Our target is a DUF1825 domain-containing protein from Caudoviricetes: MSDFFKNEMVRGDIQEMAELQQYCMRAMMTFPALSPEKQYEYFDVLMTLIEKQKIFYTRLTLSDDEEAKEMLKSMRDGALLLGAEPGENLLEMFDDLLTKVEKMRAEAQRRMDA

Our starting binder is an antibody Fv: VH: QVQLQESGPGLVKPSETLSLTCTVSGFSASSYNVHWVRQAPGKGLEWLGVIYVSGSTAYNTPFTSRLTISVDTSKNQFSLKLSSVTAADTAVYYCARDVYVALDHWGQGTLVTVSS VL: EIVLTQSPDFQSVTPKEKVTITCRASQSVGFYLHWYQQKPDQSPKLLIKHAAVLASGIPSRFSGSGSGTDFTLTINSLEAEDAATYYCQQDKDSPWTFGQGTKLEIK

Predicted complex (target, then binder):
């Protein structure tokens, strides 16, 4: 394990992202049956996850670590497989996702407050 | 390092307003939901309410008319105000952080005694 | 409001034994059920989240199971430091509720 991935803060961030991701997958299976409060929570967790992924991606781009560079390449290759344009900035992809999810969260908040 | 610390007067007179502050560090008050939970001496845990990142609040039914939870994000502080207190409101009061996967960090608690 | 009923209220246990604590919800909470440990004069500490996911830093002798209305916290080989009161808690619906607690003592 490289020095980048031995860092306690980095390891903590990875664990947190994995837990948020697991929650999102489980909650999505029953999303229509969730209360307005839980639907709001779902989008809030999803936005938190995307923000953490964006920050983690930025840390990878700023690192000289070889394992970090390999992970960064994997993230970019994955985005291409999912339909990103060659050369597309993944930060723009994260921002687009955050915008879409923010609108969904706002709608859920209106239902929660109604 | 995530920390929450409750503070406020330990003694409150009946009919007055209990006012507590929860000062947080190691995370931004604007990024997490914070809950208040209390525990009467020798009794179990009682959920009081939450303030969400959005600023929306939800209160446990017996407290809807007496409880206000608020946040000052510039000070990284949450506040609890409970009006018209009686001896039944004597308890240890906790603030706790919700990371959307349970209350993962709790303050140490502060005892508030309601007495003449 | 969703009522959580724990069983037993109190249990005196020998070290190294397996301990099982149950929590029954008055209506389904799905997987939105969590377990906390509280030692005397301390704050509650998260043990298990979402029925079965071990919280950070919690020993592997703790485990949780169940979904819907019936949940179990298990301590596979009790240690002396596990003497505490244990609470289940649901966050499926507001208001959030706790079980009444299960106190474990060492024989």
């Amino acid at each position: 394990m490289s020095d980048f991935f031995k860092n306690e803060m980095v390891r903590g961030d990875i664990q947190e992202m994995a837990e948020l991701q697991q929650y999102c997958m489980r909650a999505m299976m029953t999303f229509p049956a969730l209360s307005p409060e839980k639907q709001y929570e779902y989008f809030d967790v999803l936005m938190t996850l995307i923000e953490k992924q964006k920050i983690f991606y930025t840390r990878l781009t700023l690192s000289d670590d070889e394992e970090a560079k390999e992970m960064l390449k994997s993230m970019r290759d994955g985005a291409l497989l999912l339909g990103a344009e060659p050369g597309e900035n993944l930060l723009e992809m994260f921002d687009d996702l955050l915008t879409k999810v923010e609108k969904m969260r706002a709608e859920a908040q209106r239902r929660m407050d109604a | 390092q995530v920390q929450l610390q409750e503070s406020g007067p330990g003694l409150v007179k009946p009919s007055e307003t209990l006012s507590l502050t929860c000062t947080v560090s190691g995370f931004s008050a604007s990024s997490y939901n914070v809950h208040w939970v209390r525990q009467a001496p020798g009794k179990g845990l009682e959920w009081l309410g939450v303030i969400y990142v959005s600023g929306s609040t939800a209160y446990n039914t017996p407290f809807t008319s007496r409880l206000t939870i608020s946040v000052d994000t510039s000070k990284n502080q949450f506040s609890l105000k409970l009006s018209s207190v009686t001896a039944a409101d004597t308890a240890v009061y906790y603030c706790a952080r919700d990371v959307y996967v349970a209350l993962d960090h709790w303050g140490q608690g502060t005892l508030v005694t309601v007495s003449s | 409001e969703i009522v959580l009923t724990q069983s037993p209220d109190f249990q005196s246990v020998t070290p190294k034994e397996k301990v099982t604590i149950t929590c029954r919800a008055s209506q389904s909470v799905g997987f939105y059920l969590h377990w906390y440990q509280q030692k005397p004069d301390q704050s509650p500490k998260l043990l298990i989240k979402h029925a079965a996911v071990l919280a950070s830093g919690i020993p592997s002798r703790f485990s949780g199971s169940g979904s819907g209305t019936d949940f179990t916290l298990t301590i596979n080989s009790l240690e002396a430091e596990d003497a505490a009161t244990y609470y289940c808690q649901q966050d499926k619906d507001s208001p959030w509720t706790f079980g009444q607690g299960t106190k474990l003592e060492i024989k």

The site is mostly helical. One stretch of the target presents Glu19, Tyr23, Arg26 and Ala27, a loop carries Leu34 and Ser35, and the next stretch brings Lys38, Glu41, Val45 and Thr48. Gln109, Met112 and Asp113 join from near the C terminus.

I mark binder residues H: for the heavy chain and L: for the light, numbered sequentially along each chain, and residues without a prefix belong to the target. Every structure and outcome here is computed rather than measured, with each edit's effect inferred from how a predictive model rates the interface. Each mutant is built on, and compared with, the best design so far, which I call the template.

We begin with L:Phe31 to Tyr, in CDR-L1, where the phenylalanine rests against Tyr23, Arg26 and Ala27. Predicted binding with this edit worsens sharply. The mutant has no reliable pose, so I can only infer that the patch has no room, or no partner, for an added hydroxyl.

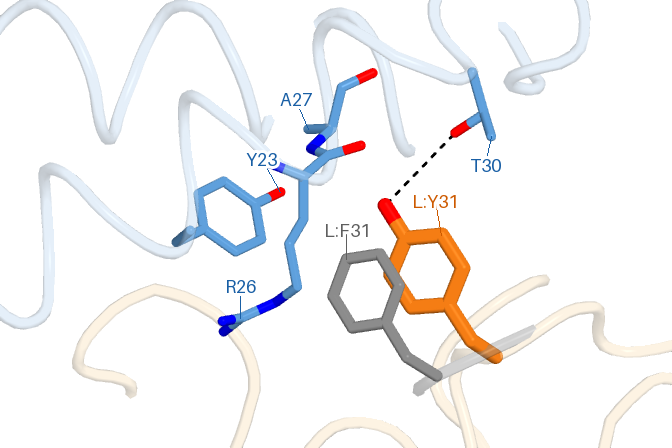
L:Phe31 to Tyr, with the old side chain in gray, the new one in orange, and target Tyr23, Arg26, Ala27 and Thr30 in blue. Only one of the repeated predictions is pictured each time, with dashes for its possible hydrogen bonds; the text counts only contacts that most of the models share.

Let's talk about L:Phe31 to His, which replaces that same ring against Tyr23, Arg26 and Ala27. It badly hurts modelled binding, and again the placement is uncertain. Histidine is smaller than phenylalanine and tyrosine is larger, but both are more polar, which suggests this patch prefers a nonpolar ring.

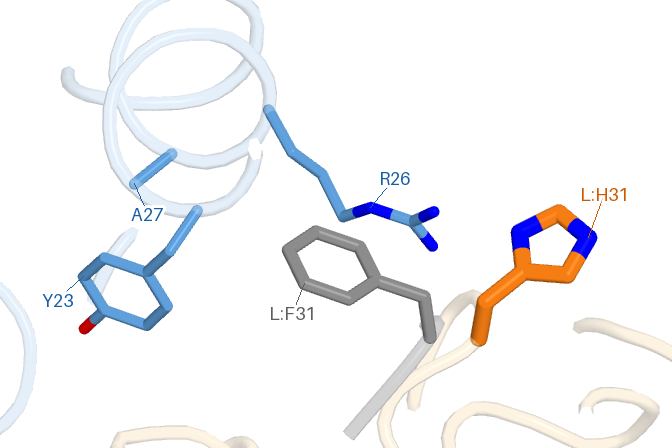
L:Phe31 to His, beside target Tyr23, Arg26 and Ala27.

Next door is L:Tyr32 to Phe. The tyrosine lies against Tyr23, Leu34 and Lys38. This mutant is predicted to bind far less tightly than the template, and it yields no dependable pose. Only the hydroxyl is gone, and it has no evident hydrogen bond to the target, so the contacts don't explain the loss.

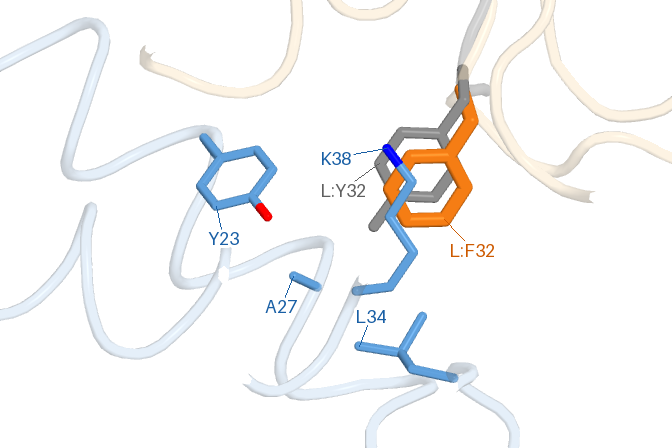
L:Tyr32 to Phe, with target Tyr23, Ala27, Leu34 and Lys38.

In CDR-L3 we have L:Asp91 to Glu. The aspartate holds Lys38 through a salt bridge and a backbone hydrogen bond, while sitting near the like-charged Glu41. Once glutamate is in the sequence, expected affinity is much lower. Its contacts are uncertain, but since the charge is kept, the extra length may misalign the bridge or bring the acid closer to Glu41.

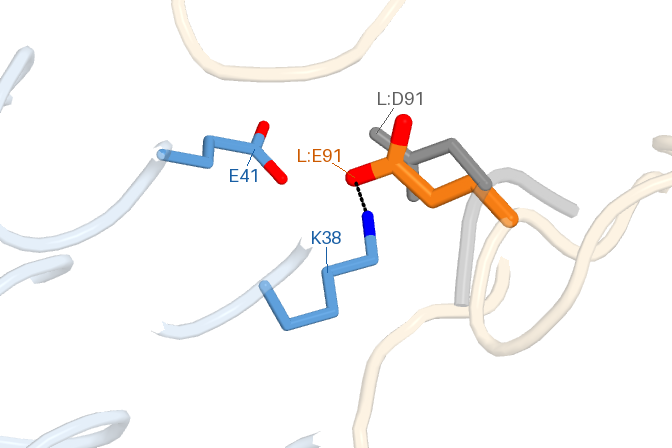
L:Asp91 to Glu, near target Lys38 and Glu41.

L:Asp91 to Trp exchanges that same partner of Lys38 for a large, neutral ring. Were the binder to take this on, the predicted result would be a heavy loss of binding. No convincing pose emerges. Tryptophan cannot form the salt bridge, and both replacements are bigger than aspartate, so a short acid seems to fit best.

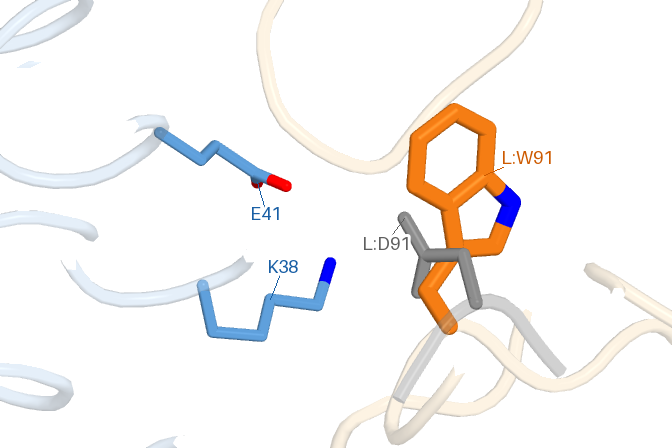
L:Asp91 to Trp, laid onto the template's pose, with target Lys38 and Glu41.

Over in CDR-H2, consider H:Ser54 to Asp. The serine sits against Tyr40 and Gln109. With aspartate in place, the binder falls far short of the template in the prediction. It can't be positioned reliably, and my guess is that a charge is costly to accommodate where a small, neutral side chain meets the target.

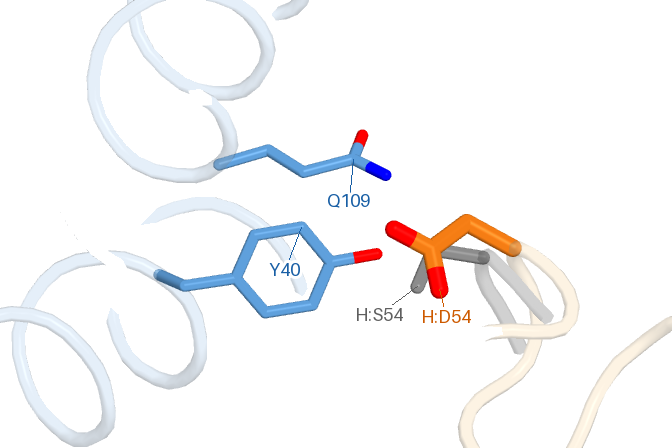
H:Ser54 to Asp, overlaid on the template's pose, with target Tyr40 and Gln109.

Back in CDR-L3, L:Lys92 to Asp reverses the charge of a residue that only grazes Ser35 and Lys38. Computed binding roughly holds, and we keep the template. The aspartate grazes the same pair, while the pose shifts and H:Tyr32 gains a hydrogen bond to Glu16. This position may be too peripheral for its charge to matter much.

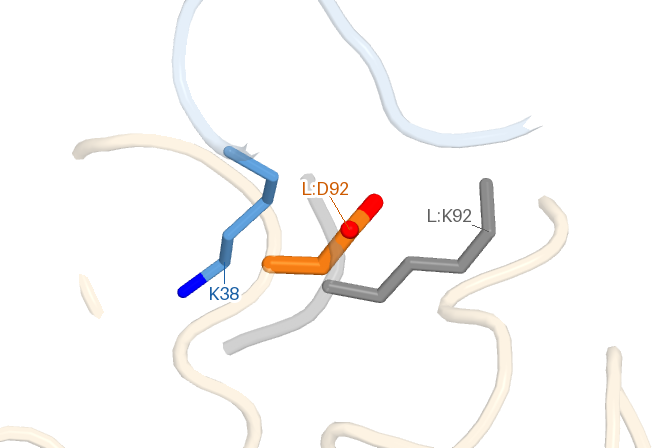
L:Lys92 to Asp, beside target Lys38.

Let's turn to L:His50 to Trp, in CDR-L2. The histidine leans on Tyr23 and makes a backbone hydrogen bond to Arg26. The edit hurts predicted binding. I have no trustworthy contacts for the mutant, though the rigid double ring may be too broad for the space beside Tyr23.

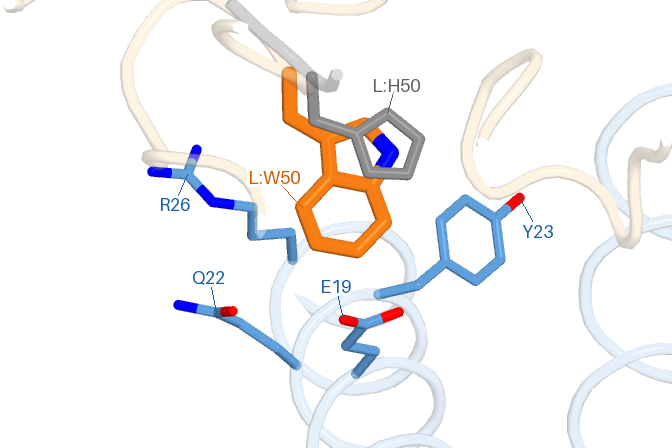
L:His50 to Trp, among target Glu19, Gln22, Tyr23 and Arg26.

Now take H:Ser56 to Tyr, in CDR-H2, where the serine just brushes Met112 and Asp113. This mutant is expected to bind about as tightly as the template, and it isn't carried forward. The new ring settles on Met112, H:Tyr52 gains packing and a hydrogen bond with Glu41, and H:Tyr100 gains a hydrogen bond to Glu16. Added contacts, you see, need not add up to a better design.

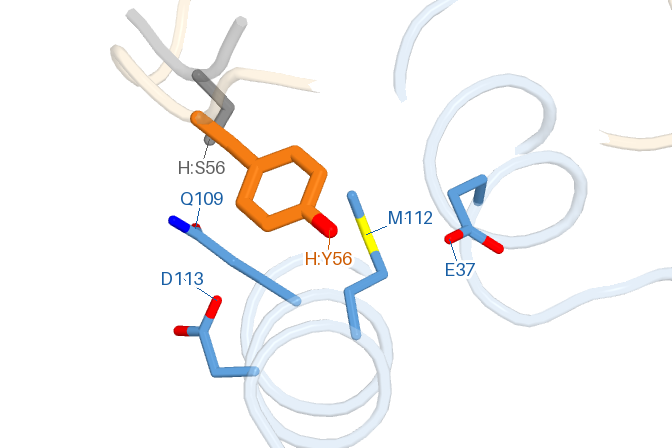
H:Ser56 to Tyr, with target Glu37, Gln109, Met112 and Asp113.

L:His50 to Arg returns us to the histidine that touches Tyr23 and Arg26. Once arginine is in the sequence, predicted affinity is essentially unchanged, so the template stays. Arginine keeps the contact with Tyr23 and trades the hydrogen bond to Arg26 for a salt bridge with Glu19. That looks like an even exchange, and a flexible chain may fit where tryptophan struggles.

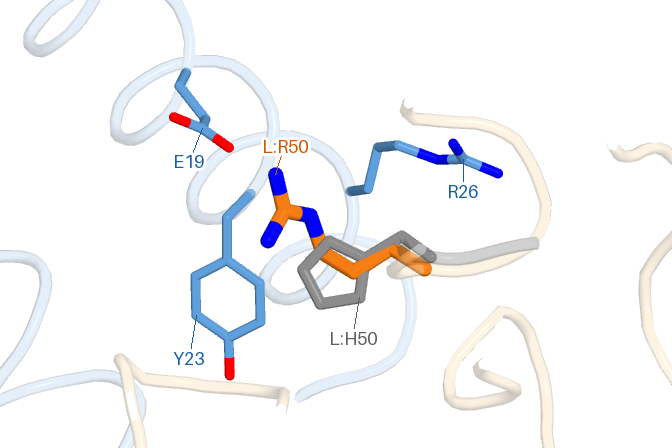
L:His50 to Arg, with target Glu19, Tyr23 and Arg26.

In CDR-H1 comes H:Tyr32 to Trp. In the template, this tyrosine has no consistent contact with the target. Were the binder to adopt the edit, we would expect little change in binding, and it is left out. Tryptophan finds no lasting partner either, which probably explains the indifference.

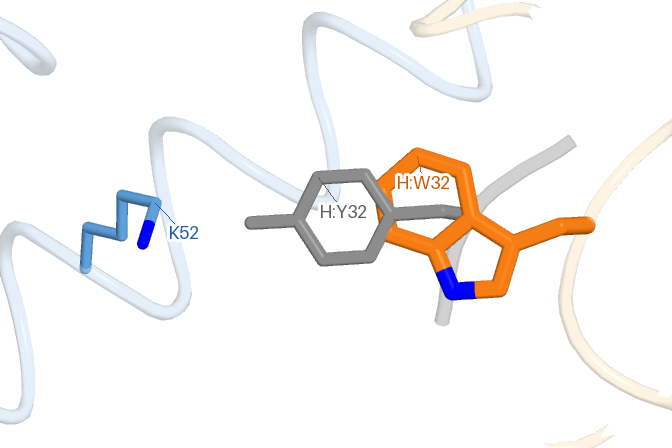
H:Tyr32 to Trp, shown with target Lys52.

Then there is L:Ala52 to Asp, in CDR-L2, where the alanine also lacks a consistent contact. With this edit in place, the binder outperforms the template in the prediction. The aspartate forms a salt bridge with Arg26, and the likely benefit is an opposite charge for an arginine that the binder already touches. This mutant becomes our template.

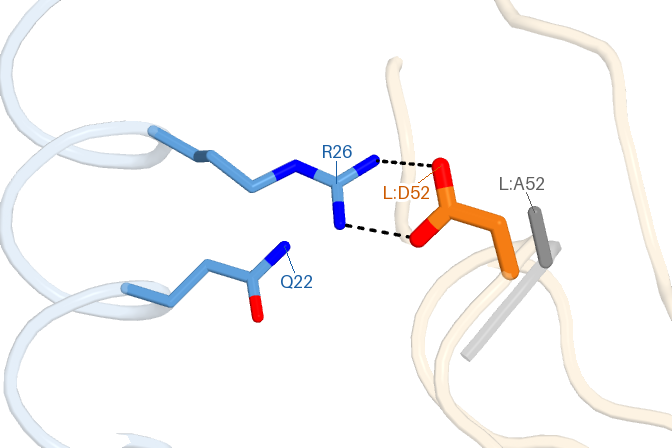
L:Ala52 to Asp, near target Gln22 and Arg26.

On that background we try L:Asp93 to Thr, in CDR-L3. The aspartate makes only glancing contact with Ser35. Modelled binding with threonine worsens greatly, and the pose becomes unreliable. So light a contact doesn't account for so large a loss.

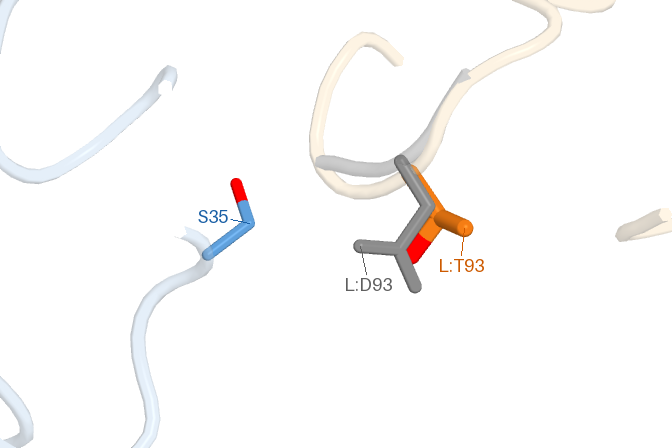
L:Asp93 to Thr, laid onto the template's pose, beside target Ser35.

Let's look at L:Lys49 to His. This framework lysine forms a salt bridge with Glu19. The edit is predicted to hurt binding severely. There is no firm pose to inspect, but histidine is shorter and mostly uncharged at neutral pH, so it probably cannot maintain the bridge.

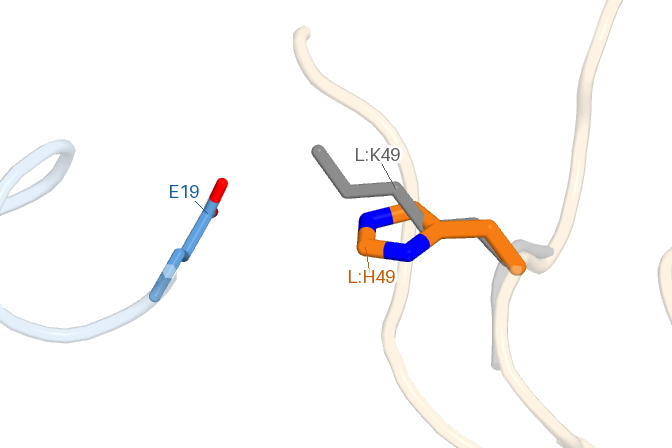
L:Lys49 to His, overlaid on the template's pose, with target Glu19.

L:Asp93 to Leu puts a hydrophobic side chain where the aspartate skims Ser35. This mutant is computed to bind much less tightly than the template, with no clear placement. Leucine and threonine both remove a negative charge, so perhaps the aspartate supports the loop's shape or the local electrostatics, though the contacts can't tell us.

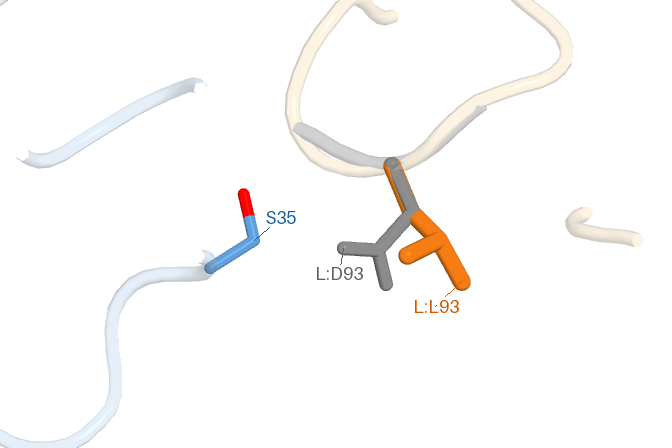
L:Asp93 to Leu, placed on the template's pose, near target Ser35.

In CDR-H3 we have H:Val101 to Gly. The valine presses against Tyr23 and Glu41. Once glycine is in the sequence, predicted affinity is higher, and this becomes the template, with L:Asp52 retained. Glycine makes a backbone hydrogen bond to Glu41. H:Tyr100 gains packing against Glu41 and loses it against Thr48, while L:Val53 comes to rest on Glu19. Removing the branched side chain plausibly lets the loop's backbone approach the helix.

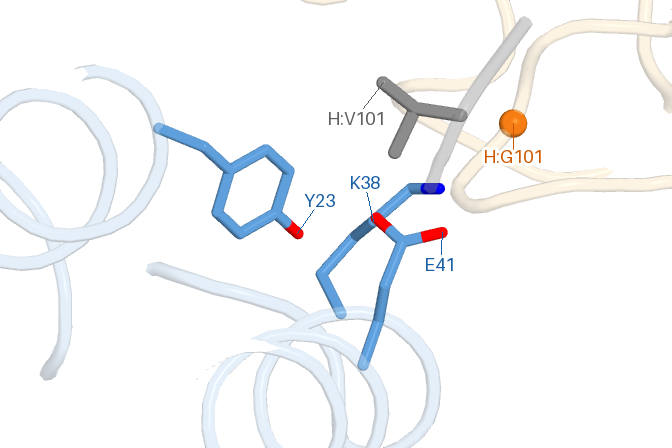
H:Val101 to Gly, with target Tyr23, Lys38 and Glu41.

We revisit H:Ser54 to Asp on this template, where the serine only lightly meets Gln109 and Asp113. Were the binder to take it on here, the result would again be a large predicted loss of binding. The pose is unresolved. Repulsion from Asp113 could contribute, and the loss on both backgrounds suggests that an acid doesn't suit this position.

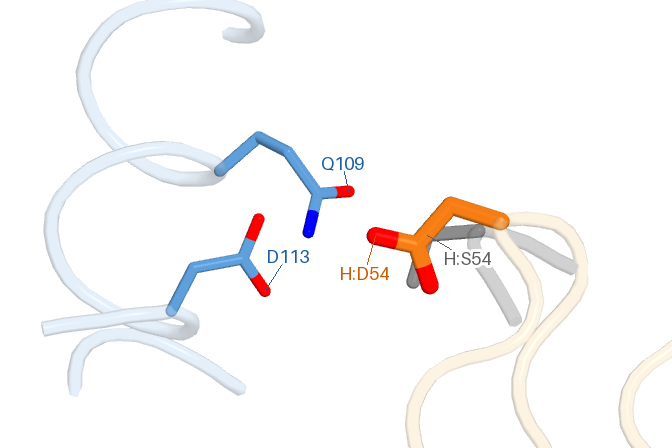
H:Ser54 to Asp, laid onto the template's pose, with target Gln109 and Asp113.

The best design of the series combines L:Ala52 to Asp with H:Val101 to Gly: VH: QVQLQESGPGLVKPSETLSLTCTVSGFSASSYNVHWVRQAPGKGLEWLGVIYVSGSTAYNTPFTSRLTISVDTSKNQFSLKLSSVTAADTAVYYCARDVYGALDHWGQGTLVTVSS VL: EIVLTQSPDFQSVTPKEKVTITCRASQSVGFYLHWYQQKPDQSPKLLIKHADVLASGIPSRFSGSGSGTDFTLTINSLEAEDAATYYCQQDKDSPWTFGQGTKLEIK

It ranks far above the start in predicted binding, with moderate confidence in its modelled interface.

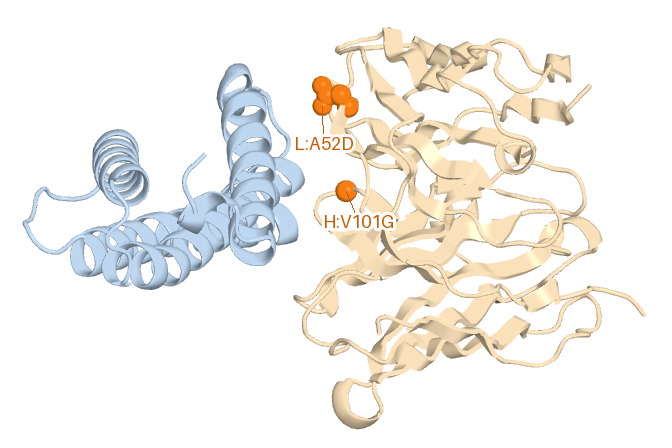
The whole final complex, with the target in pale blue, the binder in pale orange, and the side chains that differ from the start as orange spheres.

So what does this target want from a binder? The predictions favor aromatic rings around its Tyr23, specifically L:Phe31 without a hydroxyl and L:Tyr32 with one. Beside them, L:His50 can give way to arginine at little apparent cost. They also favor opposite charges around that patch: L:Lys49 for Glu19, L:Asp52 for Arg26, and the short L:Asp91 for Lys38.

On the heavy chain, they favor H:Gly101, whose backbone reaches Glu41. H:Tyr100 lies across Leu20, Glu41 and Val45 and hydrogen-bonds to Thr48, while H:Tyr52 rests on Met112, though no mutant tests either tyrosine. H:Ser56 hydrogen-bonds to Asp113 in the best design, but tyrosine does about as well there on the starting background.

The edits to avoid, by these predictions, are more polar rings at L:Phe31, phenylalanine at L:Tyr32, tryptophan at L:His50, histidine at L:Lys49, larger side chains at L:Asp91, and aspartate at H:Ser54. They favor keeping L:Asp93 too, however little of the target it seems to touch.